A tyrosine on one strand of the target, a DUF3298 domain-containing protein from Clostridia, stands out at this site: side chains from a loop and from helices 2 and 3 of an 82-residue minibinder gather around it.

Target: MRTYQMNGKPEILEFTNYERMDEEKLFSNVYERLKENSDISIGEKQTGPSEDFYECTFSGSPFILFFDIDYGPSVYAESPEVMQELIHYFELPTNI

Starting binder: NNLSPKEIEEVLEEISMEQGVKLEIVRRTYAEVSERLPEIEDTERLLDIVVEVIQEIKWHRRMGSDKSHDEILEAVAAKYRQ

Co-folded model of the target and the binder:
């Protein structure tokens, strides 16, 4: 699954959509990929002013998963180490 | 040096795929940037600004900012009016 860090804001991870999925399907793929990793926990869905979000952990370290129907899924991770673990995880082969 | 309408649409589609953002949003953003920066004739430059606006809007939404869509768009556009 292809990702990129937001320009000038390395704590934000975004997802490409070269398969041209609708944004709900793109999010579903991200969510299921995270759920497949036993080192990752995904909290209950919460509704914010502009998007849904989930408080998550990777090996006990926090990150946030976001979903916006127009702007797609994204991740916030304050720790550079957690961010690099997530980038590496998403770069591994999935669904194929 | 300027892109045809068809070429512009192809770049907007590419931006949508690269950024993971609904194509409808990318098209609207291009129209809004073009409106605010009529002095920029270089369509490739305008399309780069579109990417910057999209990323700024995403960032503000993720951070829970109270800045409106128009405030964010204007803040980005103002940087290029020199």
């Amino acid at each position: 699954m292809r990702t990129y860090q937001m320009n000038g804001k390395p704590e934000i991870l975004e997802f490409t959509n070269y398969e041209r999925m609708d944004e709900e399907k793109l999010f579903s793929n991200v969510y299921e990929r995270l759920k497949e990793n036993s080192d990752i926990s995904i909290g209950e869905k919460q509704t914010g002013p502009s998007e849904d979000f989930y408080e998550c952990t990777f090996s006990g370290s926090p990150f946030i998963l976001f979903f916006d129907i127009d702007y797609g899924p994204s991740v916030y991770a304050e720790s550079p180490e957690v961010m690099q673990e997530l980038i590496h995880y998403f770069e591994l082969p999935t669904n194929i | 040096n300027n892109l045809s309408p068809k070429e512009i649409e192809e770049v907007l589609e590419e931006i949508s795929m690269e950024q993971g953002v609904k194509l409808e949003i990318v098209r609207r953003t291009y129209a809004e940037v073009s409106e605010r920066l009529p002095e920029i004739e270089d369509t490739e430059r305008l399309l780069d600004i579109v990417v910057e606006v999209i990323q700024e809007i995403k960032w503000h939404r993720r951070m829970g900012s109270d800045k409106s869509h128009d405030e964010i768009l204007e803040a980005v556009a103002a940087k290029y009016r020199q």

That tyrosine is Y71. Every structure and every effect on binding described here is predicted by computation, not measured. Mutations are always in the binder, and the partners they touch are in the target. Each trial modifies the reference, the best design so far, and its mutations carry forward only if they improve on it.

Problem: Binder M17 pairs backbones with target N17 and rests against N17, Y18 and R20, while I54 touches target Y71. What does M17E+I54F do?

Solution: Computed binding goes down sharply, and no reliable complex emerges. The new charge or the added bulk beside Y71 could be responsible.

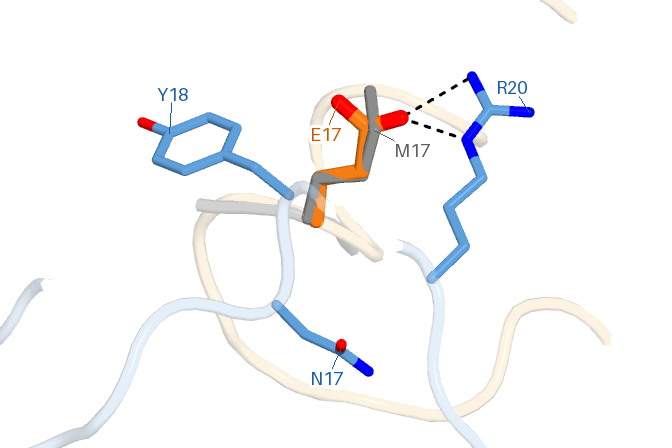
M17E is shown with the old side chain gray, the new one orange and target N17, Y18 and R20 blue. Only one of the repeated predictions is pictured each time, with dashes for its possible hydrogen bonds; the description keeps to bonds found in a majority of the models.

Problem: Binder E13 grazes target R20. K22 forms backbone hydrogen bonds with target E23 and D70, plus a salt bridge to D70. How does E13W+K22D fare?

Solution: This is expected to be a weaker binder. W13 lies against R20, but D22 keeps only the bond to E23. Placing an acid beside D70 plausibly costs more than the tryptophan adds.

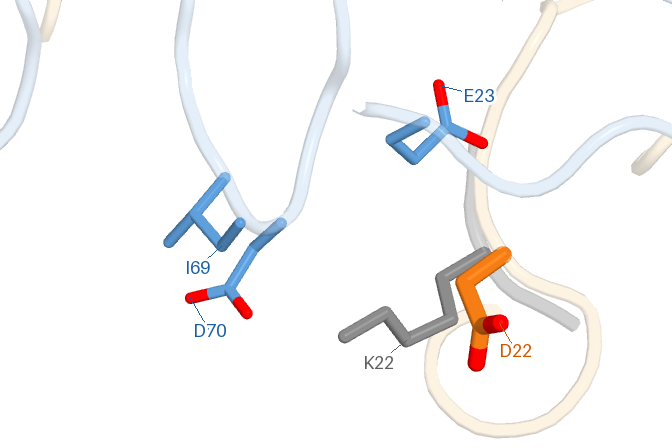
K22D appears beside target E23, I69 and D70.

Problem: Binder M17 lies along target N17, Y18 and R20, and I25 against D70 and Y71. K58 hydrogen-bonds to target Y4, touches M6 and Y71, and salt-bridges E14. What follows from M17E+I25V+K58R?

Solution: Computed binding is about unchanged, so the reference stays. E17 and V25 preserve the old contacts, while R58 leaves M6 and bonds to the backbone of Y71. Tolerance of M17E here casts suspicion on I54F in the first trial.

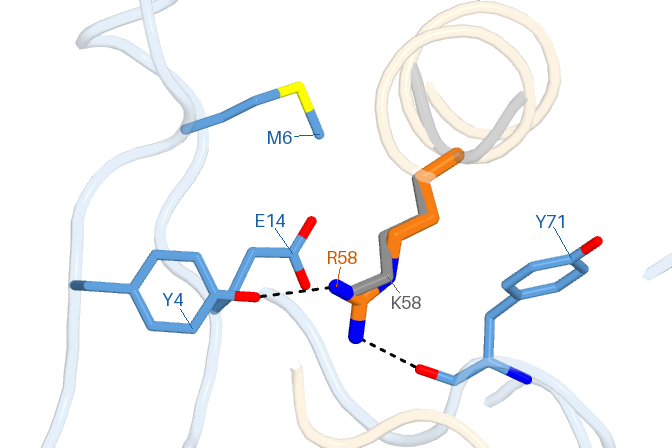
K58R sits among target Y4, M6, E14 and Y71.

Problem: Binder E13 skims target R20, loop residue G20 brushes F15, N17, E23, Y71 and G72, and K58 pairs with target E14. What about E13R+G20S+K58L?

Solution: A much weaker binder is expected, with no dependable placement on the target. Charge repulsion, a crowded loop and a lost salt bridge are all candidates.

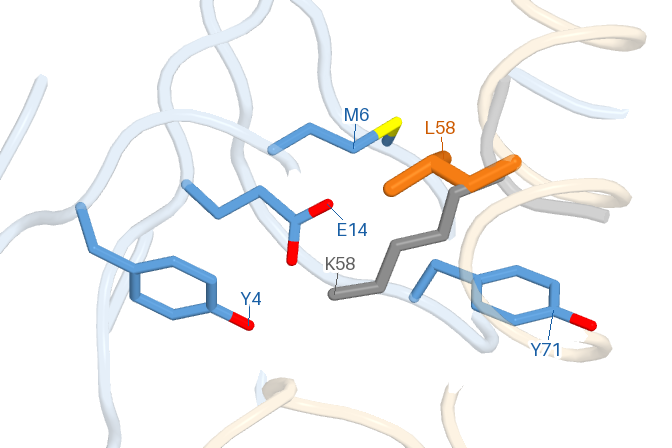
K58L is drawn with target Y4, M6, E14 and Y71.

Problem: On helix 3, R61 touches target S50 and Y71 and salt-bridges D68. R62 rests on target I12, F66 and S74, with polar links to E51, G72 and S74. What happens with R61M+R62L?

Solution: Computed binding goes up, making this the reference. M61 meets E51, D68 and Y71, L62 keeps I12, F66 and S74, and binder H69 reaches Y71. The greasy I12 and F66 patch may suit leucine better than a charged group, though neither mutation is tested alone.

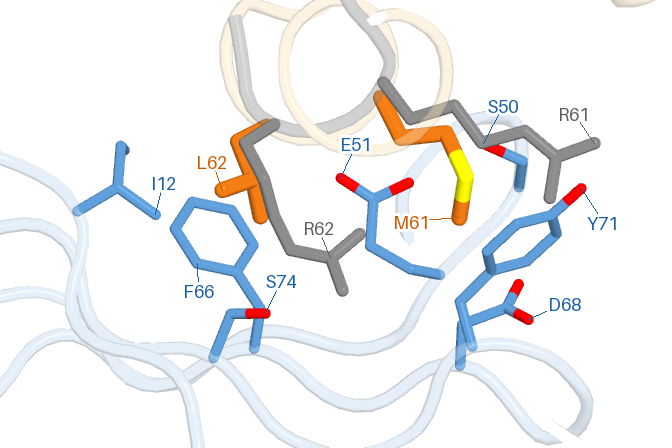
R61M+R62L faces target I12, E51, F66, D68, Y71 and S74.

Problem: Binder G20 lightly touches target F15 and its neighbours, Q55 meets M6, and L62 covers I12, F66 and S74. Where does G20Y+Q55L+L62W lead?

Solution: Computed binding goes down steeply, leaving no trustworthy complex. Either large ring may simply lack room.

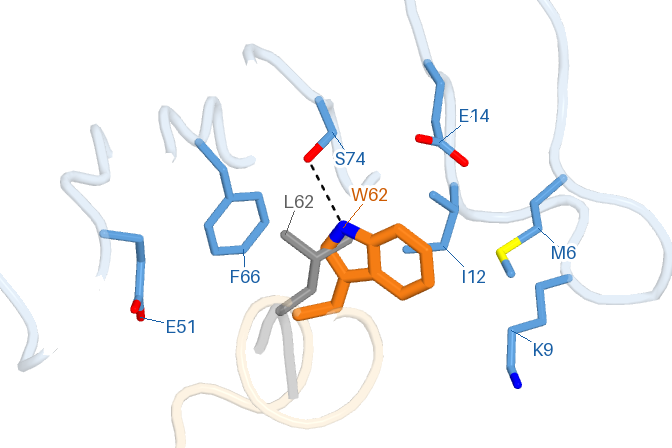
L62W is shown near target I12, E14, F66 and S74.

Problem: Binder M17 leans on target N17, Y18 and R20, and L62 on I12, F66 and S74. What comes of M17W+L62Y?

Solution: The design is expected to be a far weaker binder. W17 keeps the backbone bond to N17 but no longer nestles against it, while Y62 adds hydrogen bonds to target E14 and S74. Those bonds may not repay the cost of accommodating bigger side chains.

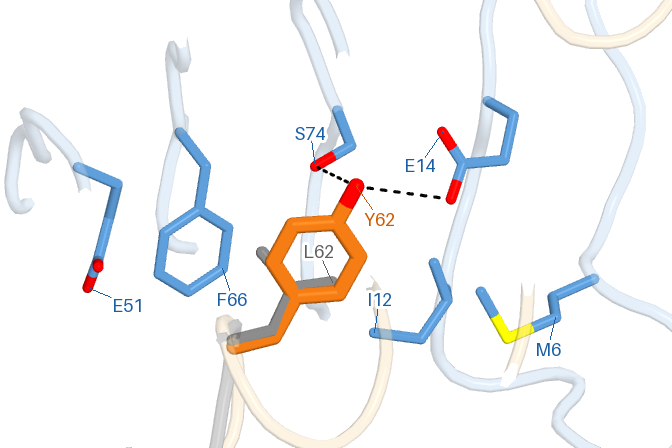
L62Y appears with target I12, E14, F66 and S74.

Problem: Binder G20 just reaches target Y71 and G72, among others, and I25 contacts D70 and Y71. How does G20H+I25L compare?

Solution: Computed binding goes down a long way, and the binder's placement is uncertain. The loop may need glycine's small size or backbone freedom, although leucine could contribute.

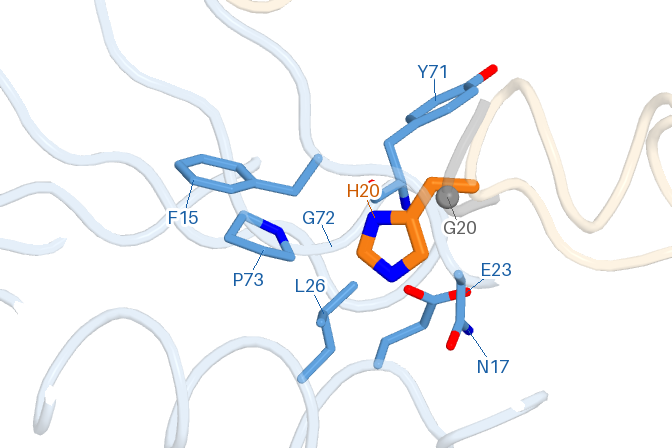
G20H lies among target F15, N17, E23, Y71 and G72.

Problem: Binder M17 touches target N17, Y18 and R20, Q55 touches M6, and M63 touches Y76. What does M17I+Q55I+M63L bring?

Solution: Expect a much weaker binder. Both isoleucines retain the old contacts and binder E18 gains a backbone bond to target Y4, but L63 loses Y76. Methionine's reach may matter there.

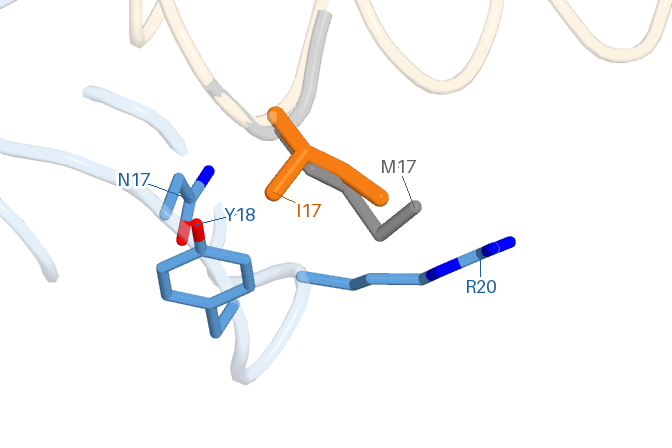
M17I is drawn beside target N17, Y18 and R20.

Problem: Binder Q19 hydrogen-bonds to target Y4, while K58 contacts M6 and Y71 and salt-bridges target E14. What is the effect of Q19L+K58P?

Solution: Computed binding goes down heavily. L19 settles against Y4, but the salt bridge disappears, and binder I54, Q55 and L62 lose Y71, M6 and S74, respectively. Proline probably distorts helix 3.

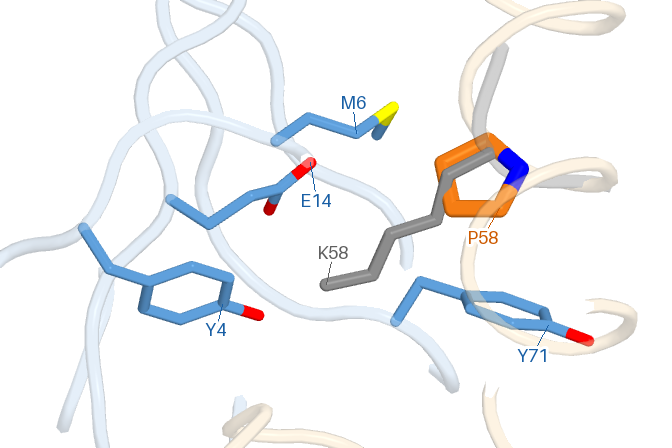
K58P appears with target Y4, M6, E14 and Y71.

Problem: Binder M17 pairs backbones with target N17, which nearby G20 also brushes. How does M17D+G20Q turn out?

Solution: It is expected to be a far weaker binder, with no credible bound arrangement. Replacing glycine is again suspect, though aspartate may also unsettle helix 1.

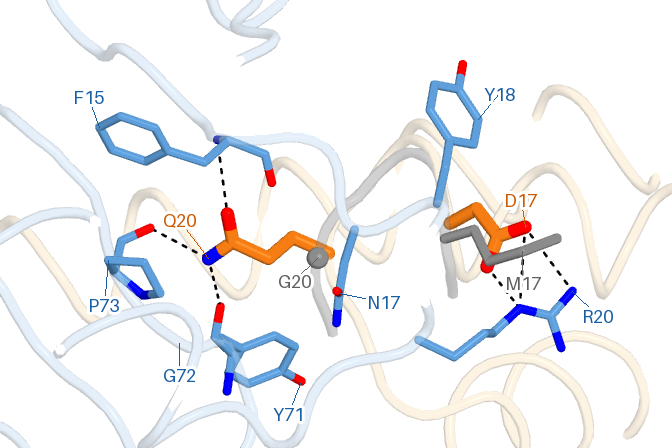
M17D+G20Q is shown with target F15, N17, Y18, R20 and Y71.

Problem: The binder's own E14 hydrogen-bonds to target Y18, V21 rests on Y71, and Q55 on M6. What results from E14K+V21Y+Q55I?

Solution: Computed binding holds roughly level, and the reference stands. Y21 keeps Y71 and I55 adds target K9, but K14 lets go of Y18. These and other gains and losses may cancel.

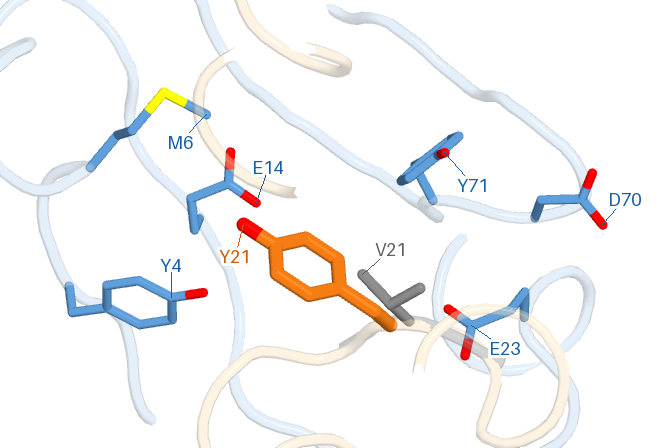
V21Y sits near target Y4, E23, D70 and Y71.

Problem: Binder Q19 bonds to target Y4 through backbone and side chain, while V21 and I25 flank Y71. What about Q19E+V21I+I25V?

Solution: Computed binding goes down. I21 and V25 keep their partners, but E19 loses the backbone bond, and binder I54 and H69 leave Y71. Subtle reshaping may loosen the fit around that ring.

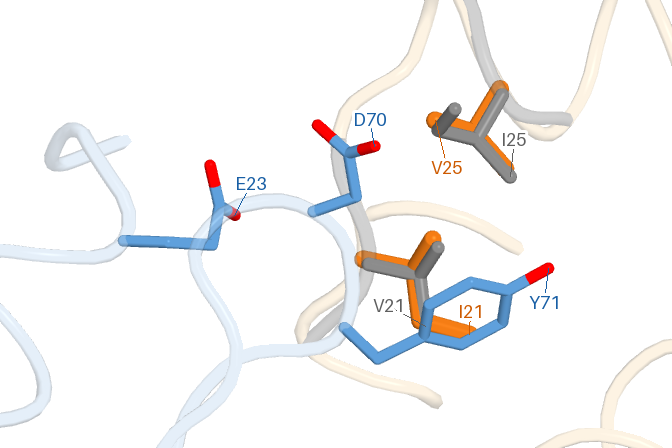
V21I+I25V is drawn with target E23, D70 and Y71.

Problem: Binder V21, I57 and M61 all contact target Y71, and M61 also meets E51 and D68. How does V21M+I57K+M61H fare?

Solution: A much weaker binder is predicted. H61 hydrogen-bonds to target S50 and D68, but K57 scarcely reaches Y71, binder I25 and I54 lose it, and K22 loses its backbone pairing with D70. A charge inside this hydrophobic cluster likely disrupts it.

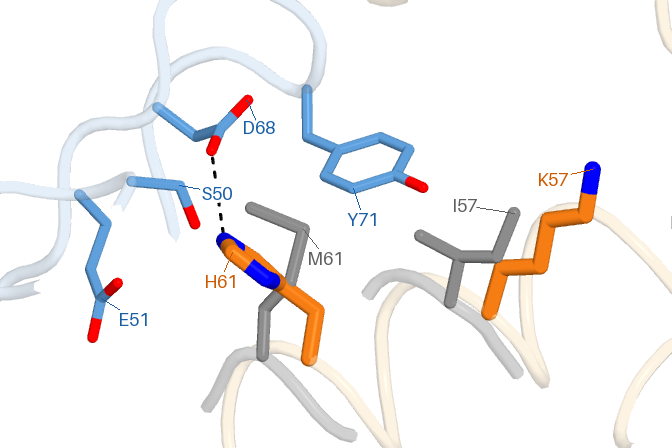
I57K+M61H faces target S50, E51, D68 and Y71.

Problem: Binder W59 lies on target K9 and I12, M61 on E51, D68 and Y71, and L62 on I12, F66 and S74. What does W59Y+M61K+L62I do?

Solution: It is expected to be a stronger binder and becomes the reference. Y59 adds target M6, K61 salt-bridges D68 and hydrogen-bonds to S50, and I62 retains leucine's partners. Restoring charge near D68 while keeping position 62 nonpolar may explain the gain.

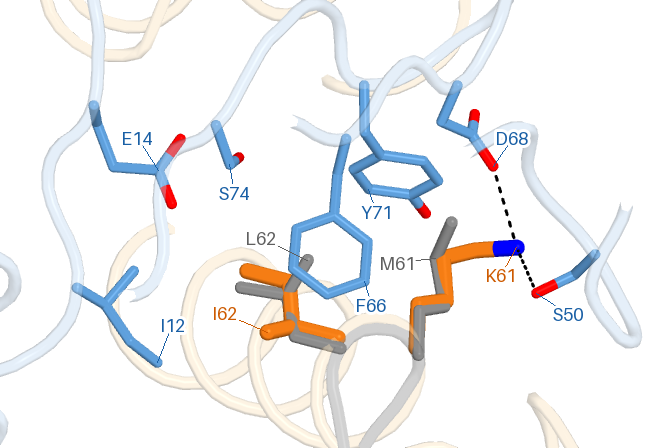
M61K+L62I appears with target I12, S50, F66, D68, Y71 and S74.

Problem: Binder Q19 hydrogen-bonds to target Y4, I25 touches D70 and Y71, and K58 meets Y71 and salt-bridges target E14. Where does Q19F+I25V+K58R lead?

Solution: Computed binding goes up, and all three mutations join the reference. F19 lies against Y4 and keeps the backbone bond, V25 retains its partners, and R58 adds hydrogen bonds to Y4 and the Y71 backbone. Binder Q55 also bonds to Y4, while E56 loses its salt bridge to target K9. Since I25V+K58R gives no gain alongside M17E, F19 may be important, but the backgrounds differ.

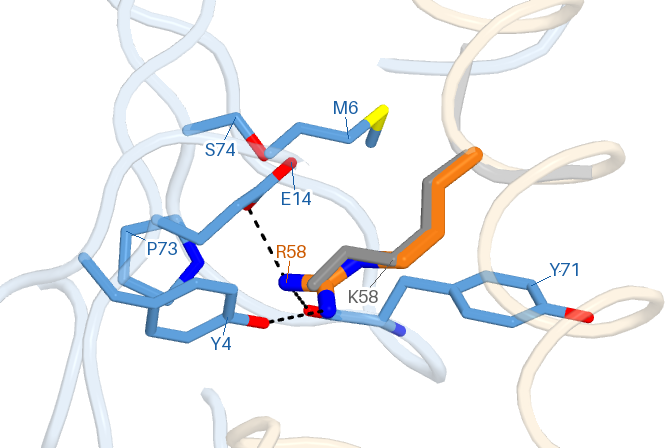
K58R is shown among target Y4, M6, E14, Y71, P73 and S74.

Problem: Binder E13 grazes target R20, F19 rests on Y4, and Y59 spans M6, K9 and I12. What follows from E13R+F19W+Y59M?

Solution: Computed binding goes down sharply. R13 sits near the like charge of R20, M59 loses I12, and binder W19, Q55 and R58 lack the earlier hydrogen bonds to Y4. Repulsion and an oversized ring may both contribute.

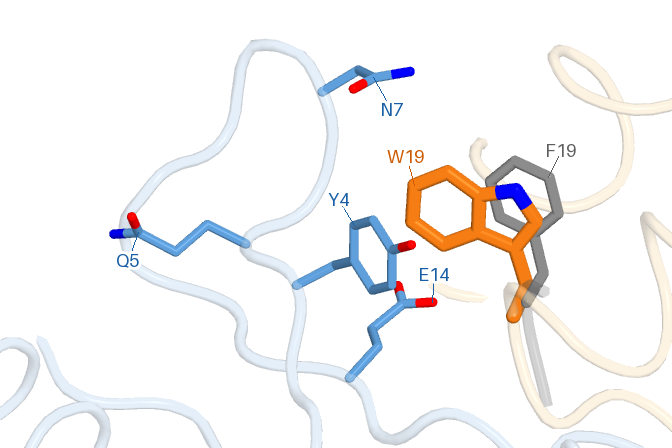
F19W is drawn beside target Y4, Q5, N7 and E14.

The best design carries Q19F+I25V+K58R+W59Y+R61K+R62I. It is expected to be a far stronger binder than the start, and its interface is predicted with confidence.

Final binder: NNLSPKEIEEVLEEISMEFGVKLEVVRRTYAEVSERLPEIEDTERLLDIVVEVIQEIRYHKIMGSDKSHDEILEAVAAKYRQ

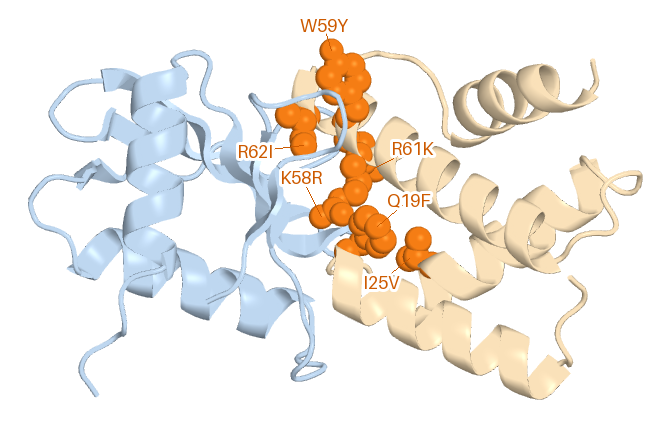
The whole final complex shows the target in pale blue, the binder in pale orange and side chains changed from the start as orange spheres.

What, then, does this target want? The predictions favor a hydrophobic collar around target Y71, built from binder V21, V25, I54 and I57. They favor positive side chains at binder positions 22, 58 and 61, facing target D70, E14 and D68, respectively. Moderate rings at 19 and 59 cover target Y4 and the M6, K9 and I12 surface, while a compact aliphatic residue at 62 suits I12 and F66. Binder M17 pairs backbones with target N17, and M63 reaches Y76.

Because the mutations come in groups, the warnings are inferences. The predictions favor keeping binder G20 and avoiding proline in helix 3, an acid at 22, positive charge at 13 or 57, bulky rings at 54 or 62, and tryptophan at 17 or 19.